# Reshaping a nanobody against the protein component of ribonuclease P

Our target was the ribonuclease P protein component from Phycisphaerae, possibly one domain of it, and our binder was a nanobody. Residues are numbered sequentially along each chain.

Target sequence: MRVRNAPGFRAAYDAGVSVRTGPLVVYACPAPPGVVDGPRLGLSVPRRVGNAVRRNRVKRRLREAFRLERPDLPRGYDLVVNVRPHVPLTVPEYRQRLMRAAETLDQRWTKRLRAREPDEPSEPDGRPGR

Starting nanobody: QVQLQESGGGLVQAGGSLTLSCAVSGLRFSIKAMGWFRQAPGKEREFVAAINNIFGSTYYTDSVKGRFTISRDNAKNTVFLQMNSLKPEDTAVYYCAASNSVYFGGVYSESAYNYWGQGTQVTVSS

In silico complex, binder last:
């Protein structure tokens, strides 16, 4: 489950909610209306992280970490991970960092949504209310 | 592992009342919405009621409006369905559902919920 197109990445970036956990900067943005099969993962592993072999190792391990944790992650927003230079971590270490970030992001988004209490009742279905 | 446990079902005379409850355990992320669905014999499961835990908004299918009230405990891991003026047509297995997600779609679809209980039987006799 991957966020692959530029609009998906830009939406997560533009939302501005991020958590740094070691070498990872994790962004969350609510998924587009009607998308309920999430979460999806986008990765940005820039060249400064290392050569192609190192970058591919990081990508592979992060994707595996995400796959293993996905059943327990909240659906309804996508995760975008921007990777900073580091010595590649193990899959368990990436799992731990992803989940710590996800917990913090979930708390922040929930708090942010509460602060934006609706001005008037929304229709119950199909309509973006926030 | 997240688990939902319904209770409060049973047999009741038409015009009577029942209160269903649903407790959620094993949470890792907060529950953003909770709801009730029901399945009558020979029919597809249908939406009954939901509560959005972020805003407190409540939602009901038309056939139960004014008779059923969904609420939650201040501890926020338990939801209740107060069912008044029960009719034989309300006879069904009632399922609790919960979502750990922020949704923009709505609370009426089964796909909005990622956790489900085993169901509790409600039988309304004439």
């Amino acid at each position: 489950m991957r966020v692959r197109n530029a609009p998906g990445f830009r939406a997560a970036y533009d939302a501005g909610v991020s958590v740094r956990t070691g070498p990872l900067v994790v962004y969350a943005c609510p998924a587009p209306p009607g998308v309920v099969d999430g979460p999806r993962l986008g990765l940005s592993v820039p060249r400064r992280v290392g050569n192609a072999v190192r970058r591919n190792r990081v990508k592979r391990r992060l994707r595996e970490a995400f796959r293993l944790e996905r059943p327990d992650l909240p659906r309804g927003y996508d995760l975008v991970v921007n990777v900073r230079p580091h010595v590649p971590l193990t899959v368990p270490e990436y799992r731990q960092r992803l989940m710590r970030a996800a917990e913090t992001l979930d708390q922040r988004w929930t708090k942010r949504l509460r602060a934006r209490e609706p001005d008037e009742p929304s229709e119950p279905d199909g309509r973006p209310g926030r | 592992q997240v688990q939902l446990q319904e209770s409060g079902g049973g047999l009741v005379q038409a015009g009577g009342s029942l209160t269903l409850s649903c407790a959620v355990s094993g949470l890792r992320f907060s529950i953003k919405a909770m709801g009730w669905f029901r399945q009558a014999p020979g029919k597809e499961r249908e939406f009954v009621a939901a509560i959005n835990n972020i805003f407190g908004s409540t939602y009901y299918t038309d056939s139960v409006k004014g008779r059923f009230t969904i609420s939650r405990d201040n501890a926020k891991n338990t939801v209740f369905l107060q069912m008044n003026s029960l009719k034989p047509e309300d006879t069904a297995v009632y399922y609790c559902a919960a979502s750990n997600s922020v949704y923009f779609g709505g609370v009426y679809s089964e796909s909005a919920y990622n956790y489900w209980g085993q169901g509790t039987q409600v039988t309304v006799s004439s």

Every structure here was predicted, and every verdict on binding was computed from those predicted interfaces; nothing was measured.

## V102D + G105W

The starting design was our first current lead, and both mutations fell in its CDR3 loop. Val102 packed against the target's Leu113, while Gly105 made only slight contact with the target's Arg127. The predicted effect of V102D + G105W on binding, judged against the current lead, was a reduction, so the lead stayed as it was. The model did not settle on a placement for the mutant, so we have no new contacts to read. One plausible reason is that Asp102 would put a negative charge where a greasy side chain had met a greasy leucine.

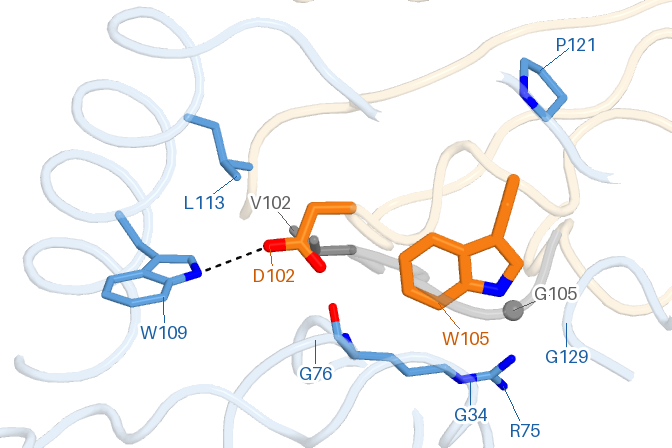
V102D + G105W in close-up, with the old side chains gray, the new ones orange, and target residues including Arg75, Trp109 and Leu113 blue. Only one of the repeated predictions is pictured each time, with dashes for its possible hydrogen bonds; the text follows the consensus of the predictions, so the two can differ.

## R28F + I54Y + F55H

This mutant changed two loops. In CDR1, Arg28 packed on the target's Met99 and formed a salt bridge with its Glu103. In CDR2, Ile54 lay against the target's Leu113 and Arg114, and Phe55 against Leu113, Glu117 and Pro118. Against the current lead, the mutant was predicted to lose on affinity, and it was set aside. Its pose was again uncertain. Phe28 carries no charge, so it could not replace the salt bridge to Glu103, which may be part of the story.

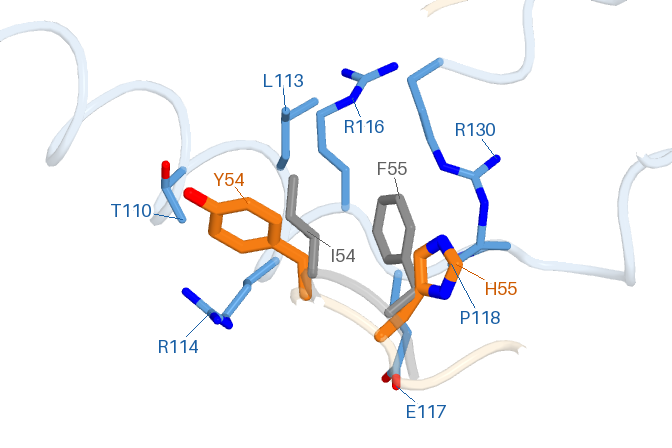
I54Y and F55H, laid onto the earlier design's pose, near the target's Leu113, Arg114, Glu117 and Pro118.

## R28F + F29R + N53Y

Here R28F came back with different partners. Its neighbor Phe29 was the most buried-looking residue of CDR1, touching the target's Asp72, Leu73, Pro74, Met99, Ala102, Glu103 and Asp106. Asn53, in CDR2, only grazed the target's Arg114. From what the model said, R28F + F29R + N53Y likely diminished binding, and by a wide margin. The lead was unchanged. No reliable pose emerged, but Arg29 would bring a charge to a spot where an aromatic ring had met several nonpolar side chains, and that probably suited it poorly.

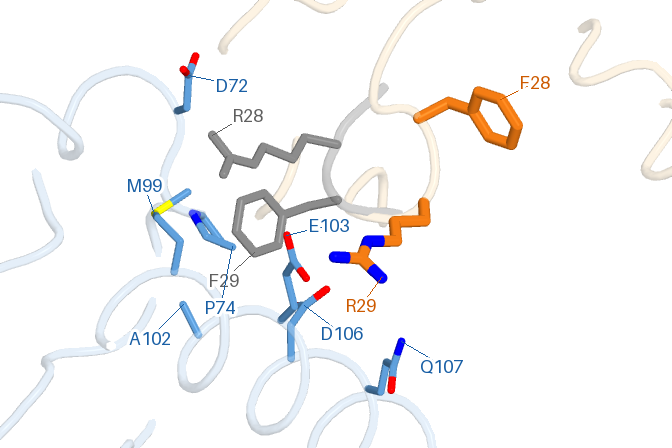
R28F and F29R, laid onto the earlier design's pose, near the target's Asp72, Pro74, Met99 and Glu103.

## S30I + F55G + Y59H

Ser30, in CDR1, just brushed the target's Asp106 and Thr110. Phe55 had the CDR2 contacts described above, with Leu113, Glu117 and Pro118, and Tyr59 had no steady contact with the target. The mutant was predicted to engage the target far more strongly than the current lead did, and all three mutations were carried forward.

The whole pose shifted. Ile30 now packed on the target's Gln107 and Thr110, and its backbone hydrogen-bonded to Asp106. Gly55 kept only a light touch on Glu117, His59 still had no steady contact, and Tyr108 of the binder lost its packing on the target's Pro124. The larger, greasier side chain at 30 may have helped, but the three mutations arrived together, so none can claim the gain.

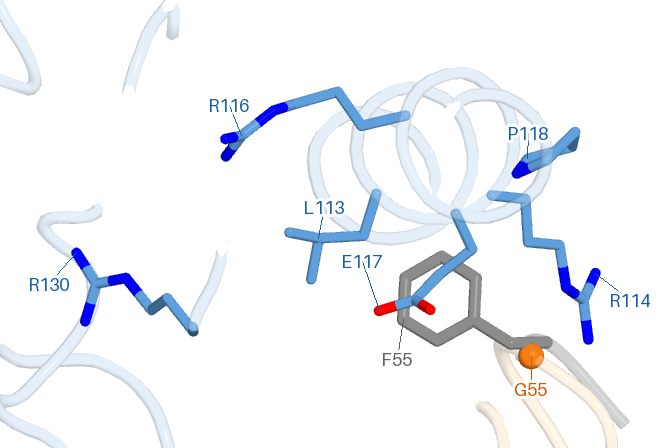
F55G in close-up, near the target's Leu113, Arg114, Glu117 and Pro118.

## G55S + Y113E

The next mutant revisited the new Gly55, which grazed the target's Glu117, and changed Tyr113 in CDR3, which grazed the target's Arg75. The predicted effect of G55S + Y113E on binding, judged against the current lead, was a large reduction, and neither mutation was kept. The model gave no dependable placement. The contacts don't explain the size of this drop: both old residues touched the target only lightly, and a glutamate near Arg75 might even have been expected to help.

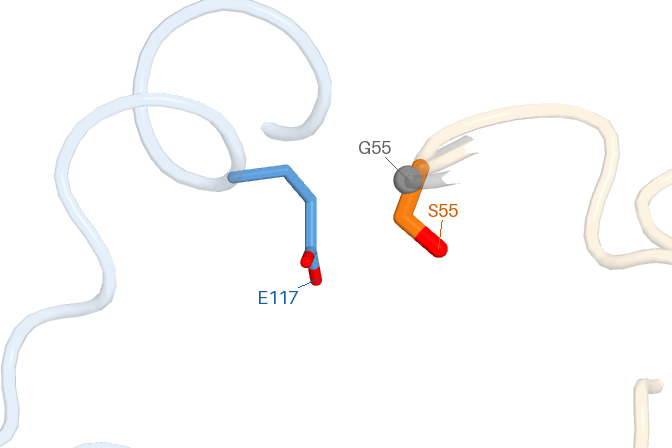
G55S, laid onto the earlier design's pose, near the target's Glu117.

## F29Y + I54P

Phe29 still held its broad patch, from the target's Asp72 through to Asp106, and Ile54 still packed on Leu113 and Arg114. Against the current lead, this mutant was predicted to lose heavily on affinity, so the lead stood.

This time the new pose could be read, and it had shifted. Tyr29 gained a hydrogen bond to the target's Glu69 and packed on Glu69, Asp72 and Met99, but it gave up Leu73, Pro74, Ala102, Glu103 and Asp106. Pro54 had no steady contact. Elsewhere the binder picked up a salt bridge from Arg28 to Asp72 and hydrogen bonds from Asn100 and Asn114 to the target's backbone. Those polar gains apparently did not make up for the lost nonpolar packing.

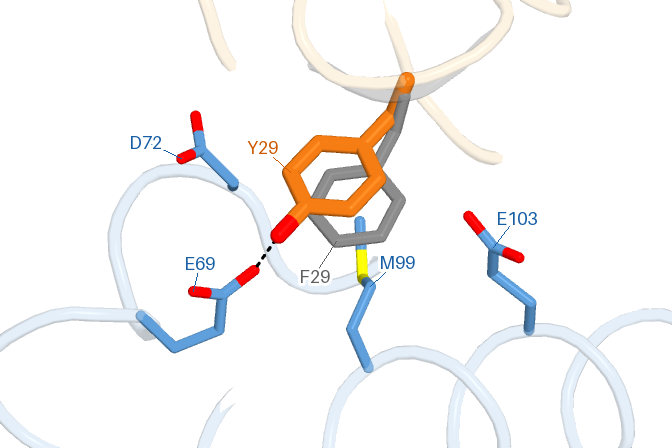
F29Y, with the old binder laid onto the new pose, near the target's Glu69, Asp72, Met99 and Glu103.

## R28K + S101N + N114D

In the current lead, Arg28 bridged to two target acids, Glu69 and Glu103, and packed on Met99. In CDR3, Ser101 packed on the target's Arg75 and hydrogen-bonded to its backbone, while Asn114 touched Arg75 lightly. From what the model said, R28K + S101N + N114D likely diminished binding, and the mutant was dropped.

The pose moved. Lys28 merely skimmed Met99 and Glu103, with neither salt bridge. Asn101 kept its packing on Arg75 but not the hydrogen bond, whereas Asp114 gained a salt bridge to Arg75. Val102 also formed a backbone-to-backbone hydrogen bond with Arg75, and Tyr103 packed on the target's Pro30. Losing both bridges at position 28 may have outweighed these gains; positive charge alone did not preserve them.

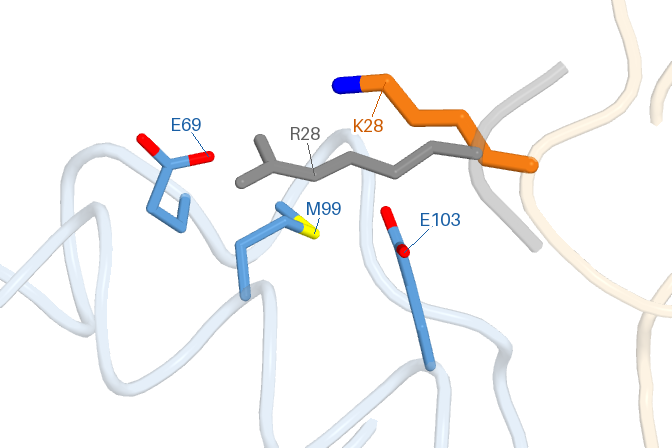
R28K in close-up, near the target's Glu69, Met99 and Glu103.

## F29Y + I54Y + N114V

Tyrosine at 29 returned, now beside I54Y and N114V. The residues being replaced were the broadly packed Phe29, Ile54 on the target's Leu113 and Arg114, and Asn114 at the edge of Arg75. The mutant was predicted to engage the target far less strongly than the current lead did, and the lead did not change. With no settled pose we can't trace the loss. Tyr29 adds a polar hydroxyl to a ring that had nonpolar neighbors such as Leu73 and Pro74, which may have been unfavorable.

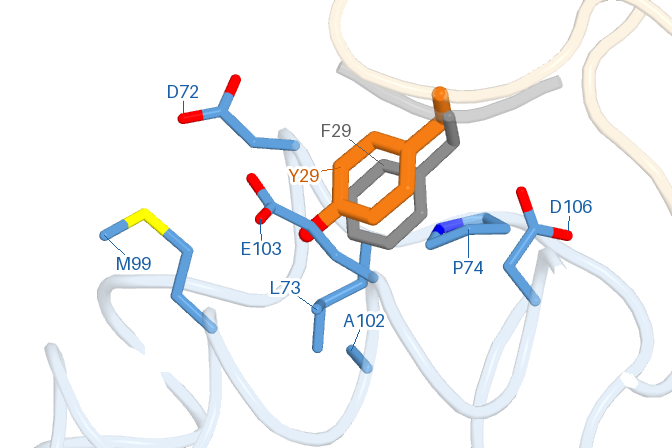
F29Y in close-up, near the target's Leu73, Pro74, Met99 and Asp106.

## I30L + Y103K + N114L

Ile30 had its backbone hydrogen bond to the target's Asp106 and its packing on Gln107 and Thr110. In CDR3, Tyr103 lightly touched the target's Gly76, and Asn114 lightly touched Arg75. The predicted effect of I30L + Y103K + N114L on binding, judged against the current lead, was a large reduction; nothing was carried forward. The pose was unresolved, and the old contacts don't single out a cause. Leucine is about as large and greasy as isoleucine, so bulk at 30 is not an obvious culprit.

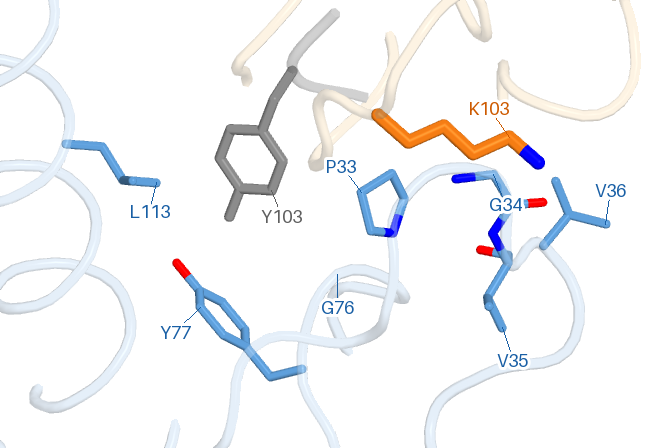
Y103K, laid onto the earlier design's pose, near the target's Pro33, Val35, Gly76 and Tyr77.

## R28L + F29Y + S101F

This mutant touched three established contacts: the salt bridges of Arg28 to the target's Glu69 and Glu103, the wide packing of Phe29, and the hydrogen bond of Ser101 to the backbone of Arg75. Against the current lead, it was predicted to lose on affinity by a large margin, and we kept the lead. No trustworthy pose came out. Leu28 has no charge to offer the two glutamates, a likely contributor among three.

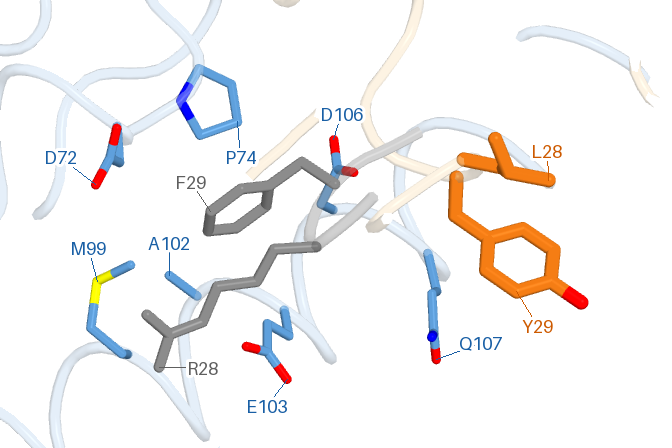
R28L and F29Y, laid onto the earlier design's pose, near the target's Asp72, Met99, Glu103 and Asp106.

## I54V + Y113F + N114Y

These were gentler substitutions. Ile54 packed on the target's Leu113 and Arg114; Tyr113 and Asn114 each lightly touched Arg75. From what the model said, I54V + Y113F + N114Y likely diminished binding, and the lead remained in place.

Val54 kept both of its neighbors, Phe113 lost its light touch, and Tyr114 now packed on Arg75. As the pose shifted, the binder's Ser111 lost its backbone hydrogen bond to Arg75. That loss may have contributed, though we can't say which mutation caused it.

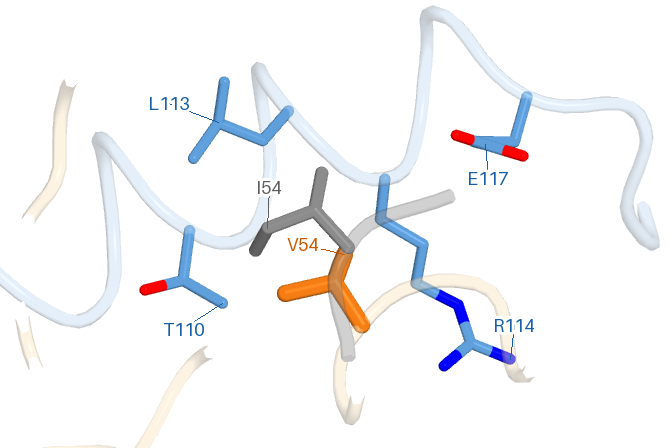
I54V in close-up, near the target's Thr110, Leu113, Arg114 and Glu117.

## R28W + F29S + S101D

The same three positions, 28, 29 and 101, changed again. At stake were the bridges to the target's Glu69 and Glu103, the aromatic packing around Met99 and Pro74, and the hydrogen bond to the backbone of Arg75. The mutant was predicted to engage the target far less strongly than the current lead did, and was discarded. Its placement was unclear. Ser29 is small and polar, so it could hardly fill the space of a phenylalanine, which probably hurt.

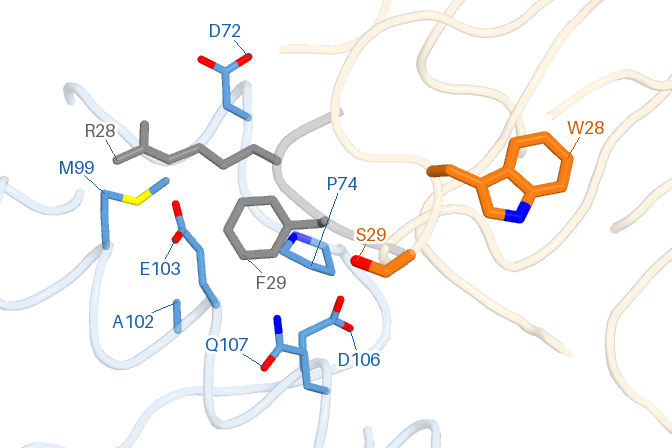
R28W and F29S, laid onto the earlier design's pose, near the target's Asp72, Pro74, Met99 and Glu103.

## F29I + I30T + S101L

Phe29 and Ile30 sat side by side, the first on its wide patch and the second on the target's Gln107 and Thr110, while Ser101 held the backbone of Arg75. The predicted effect of F29I + I30T + S101L on binding, judged against the current lead, was a large reduction, and the lead survived. The pose was not resolved. Leu101 has no polar group in its side chain with which to replace serine's hydrogen bond, one likely cost here.

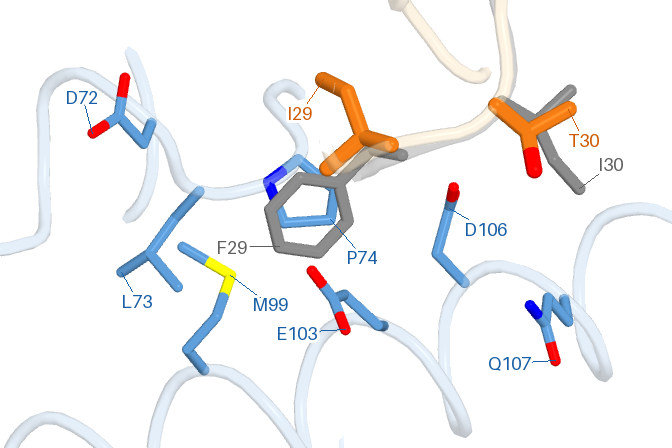
F29I and I30T in close-up, near the target's Leu73, Met99, Asp106 and Gln107.

## N100I + V102F

Both mutations were in CDR3. Asn100 packed on the target's Pro74; Val102, since the earlier shift in pose, had no steady contact. Against the current lead, the mutant was predicted to tie on affinity, so it did not replace the lead.

Yet the contacts changed a good deal. Ile100 stayed on Pro74, and Phe102 packed on the target's Tyr77, Trp109, Thr110 and Leu113, with a backbone-to-backbone hydrogen bond to Arg75. Ser101 also gained a hydrogen bond to Arg75. The contacts alone don't tell us why so much new packing brought no predicted gain.

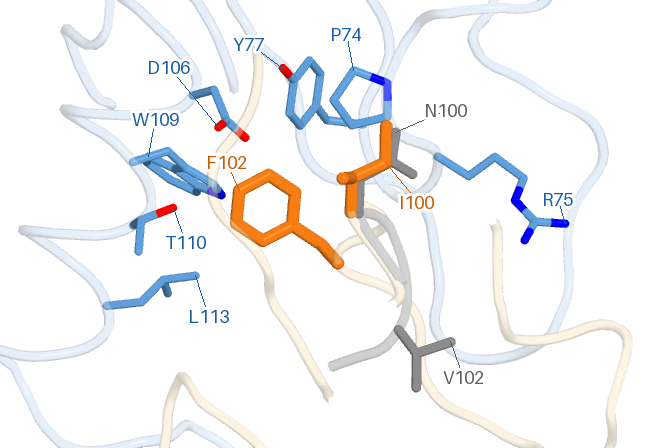
N100I and V102F, with the old binder laid onto the new pose, near the target's Pro74, Tyr77, Trp109 and Leu113.

## Y103R + G106N

We stayed in CDR3. Tyr103 lightly touched the target's Gly76, and Gly106 had no steady contact. From what the model said, Y103R + G106N likely enhanced binding, and both mutations went into the lead.

Arg103 packed on Gly76, and its side chain hydrogen-bonded to the backbone of the target's Ala31. Asn106 packed on the target's Gly126 and Arg130. Val102 gained a backbone-to-backbone hydrogen bond with Arg75, though the binder's Arg72 now sat near the like-charged Arg114. The long, polar arginine plausibly helped by reaching that backbone, but it shares the credit with Asn106.

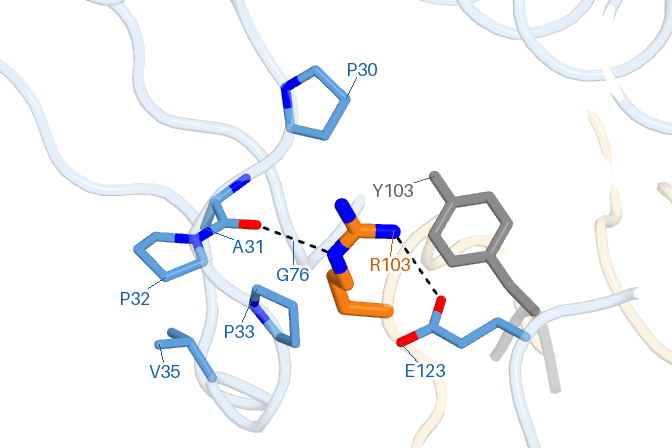
Y103R, with the old binder laid onto the new pose, near the target's Pro30, Ala31, Gly76 and Glu123.

## I54P + S101K + S111R

Proline at 54 was tried again, with two positive charges in CDR3. Ile54 packed on the target's Leu113 and Arg114, Ser101 held the backbone of Arg75, and Ser111 touched Arg75 lightly. The mutant was predicted to engage the target far less strongly than the current lead did, and the lead was retained.

Pro54 kept Arg114 but lost Leu113. Lys101 found a salt bridge with the target's Asp37, yet it also sat close to Arg75, and that like charge may have offset the benefit. Arg111 had no steady contact. In the shifted pose, Asn53 lost its backbone hydrogen bond to Arg114 and Ile30 its packing on Asp106.

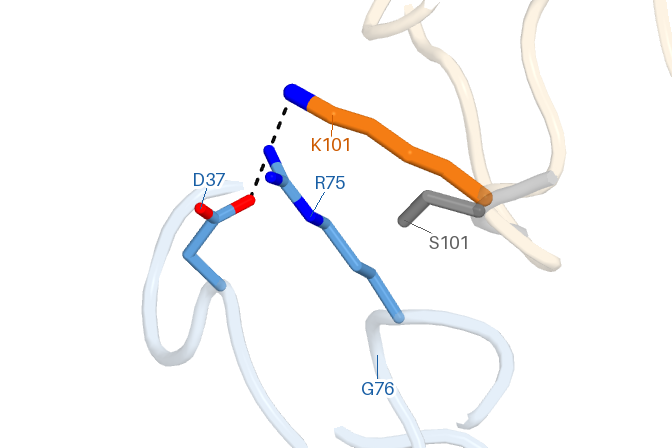
S101K in close-up, near the target's Asp37, Arg75 and Gly76.

## N53E + V102K

Asn53 made a backbone hydrogen bond to the target's Arg114. Val102, much better engaged in this lead, packed on the target's Pro30, Gly76, Tyr77 and Leu113 and kept its backbone pairing with Arg75. The predicted effect of N53E + V102K on binding, judged against the current lead, was a large reduction, and neither mutation was retained.

Glu53 only skimmed Arg114. Lys102 gained a salt bridge to the target's Glu117 but kept just Leu113 from its old packing, and the pairing with Arg75 was gone. Arg103 also lost its hydrogen bond to Ala31. One new salt bridge seems a poor exchange for the nonpolar contacts at 102.

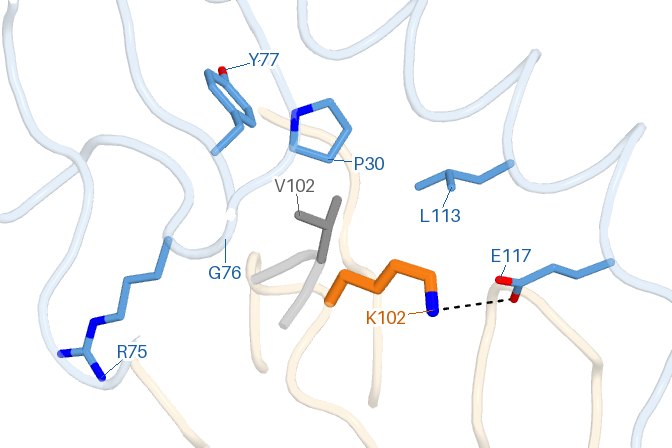
V102K in close-up, near the target's Pro30, Tyr77, Leu113 and Glu117.

## N100I + S101N + V102F

The N100I and V102F pair returned, joined by S101N, on a lead that now carried Arg103 and Asn106. Asn100 packed on the target's Pro74 and hydrogen-bonded to the backbone of Arg75; Ser101 did the same at Arg75; Val102 had its nonpolar neighbors. Against the current lead, the mutant was predicted to win on affinity, and all three mutations were adopted.

Ile100 kept Pro74 but gave up the hydrogen bond. Asn101 retained both the packing and the hydrogen bond at Arg75. Phe102 spread over the target's Pro74, Tyr77, Asp106, Trp109, Thr110 and Leu113 while keeping the backbone pairing with Arg75. The large aromatic ring suits that mostly nonpolar surface. The same pair had only tied before, so the gain may depend on Asn101, on the changed background, or on both.

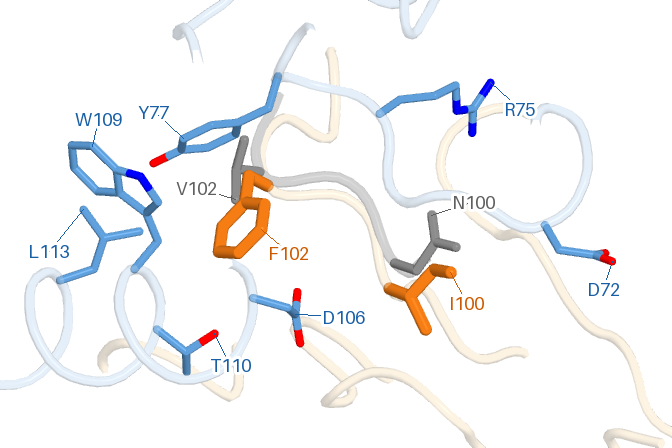
N100I and V102F in close-up, near the target's Arg75, Tyr77, Trp109 and Leu113.

## The design we ended with

That last mutant was the overall best, and it was predicted to bind far more strongly than the starting nanobody. It carries S30I, F55G, Y59H, N100I, S101N, V102F, Y103R and G106N.

Final nanobody: QVQLQESGGGLVQAGGSLTLSCAVSGLRFIIKAMGWFRQAPGKEREFVAAINNIGGSTHYTDSVKGRFTISRDNAKNTVFLQMNSLKPEDTAVYYCAASINFRFGNVYSESAYNYWGQGTQVTVSS

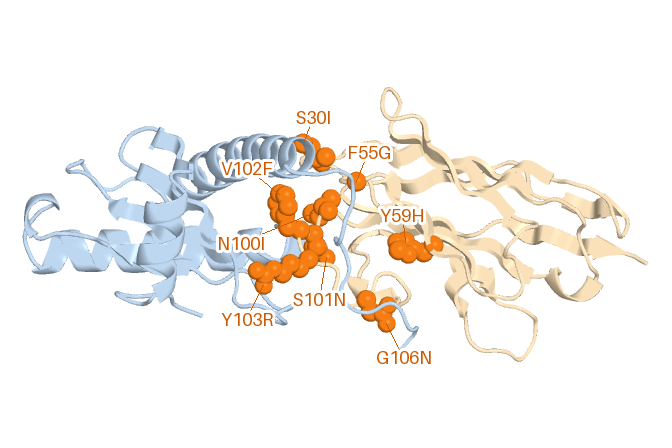
The whole final complex, with the target pale blue, the binder pale orange, and the side chains that differ from the start shown as orange spheres.

## What this target wants from a binder

The predictions favor a CDR1 that pairs charge with grease. Arg28 faces the target's Glu103, and every replacement tried, whether lysine or an uncharged residue, sat in a mutant that fared worse. Phe29 fills the patch around Leu73, Pro74, Met99 and Ala102; tyrosine, isoleucine, serine and arginine all appeared only in losing company. At 30, isoleucine is favored, though its arrival was never isolated. Lys32 keeps a salt bridge to Asp106 in the final model, but it was never varied.

In CDR2, the predictions favor keeping Ile54 against Leu113 and Arg114. Proline lost some or all of that contact, and even valine, which kept it, came in a weaker mutant. Glycine at 55 belongs to the best design, while serine and histidine did not fare well in their combinations.

In CDR3, position 102 wants a large nonpolar side chain, ideally phenylalanine, facing Tyr77, Trp109 and Leu113; aspartate and lysine both accompanied losses. Position 101 favors a small polar residue that can hold the backbone of Arg75. Asparagine did so in the final design but not in its earlier trial, so context matters. Arginine at 103, reaching the backbone around Ala31, is favored alongside Asn106.

What to avoid, on these predictions, is trading broad nonpolar packing for a single new polar contact, or placing positive charge beside Arg75. Because mutations always came in groups, these are preferences to test one at a time, not settled rules.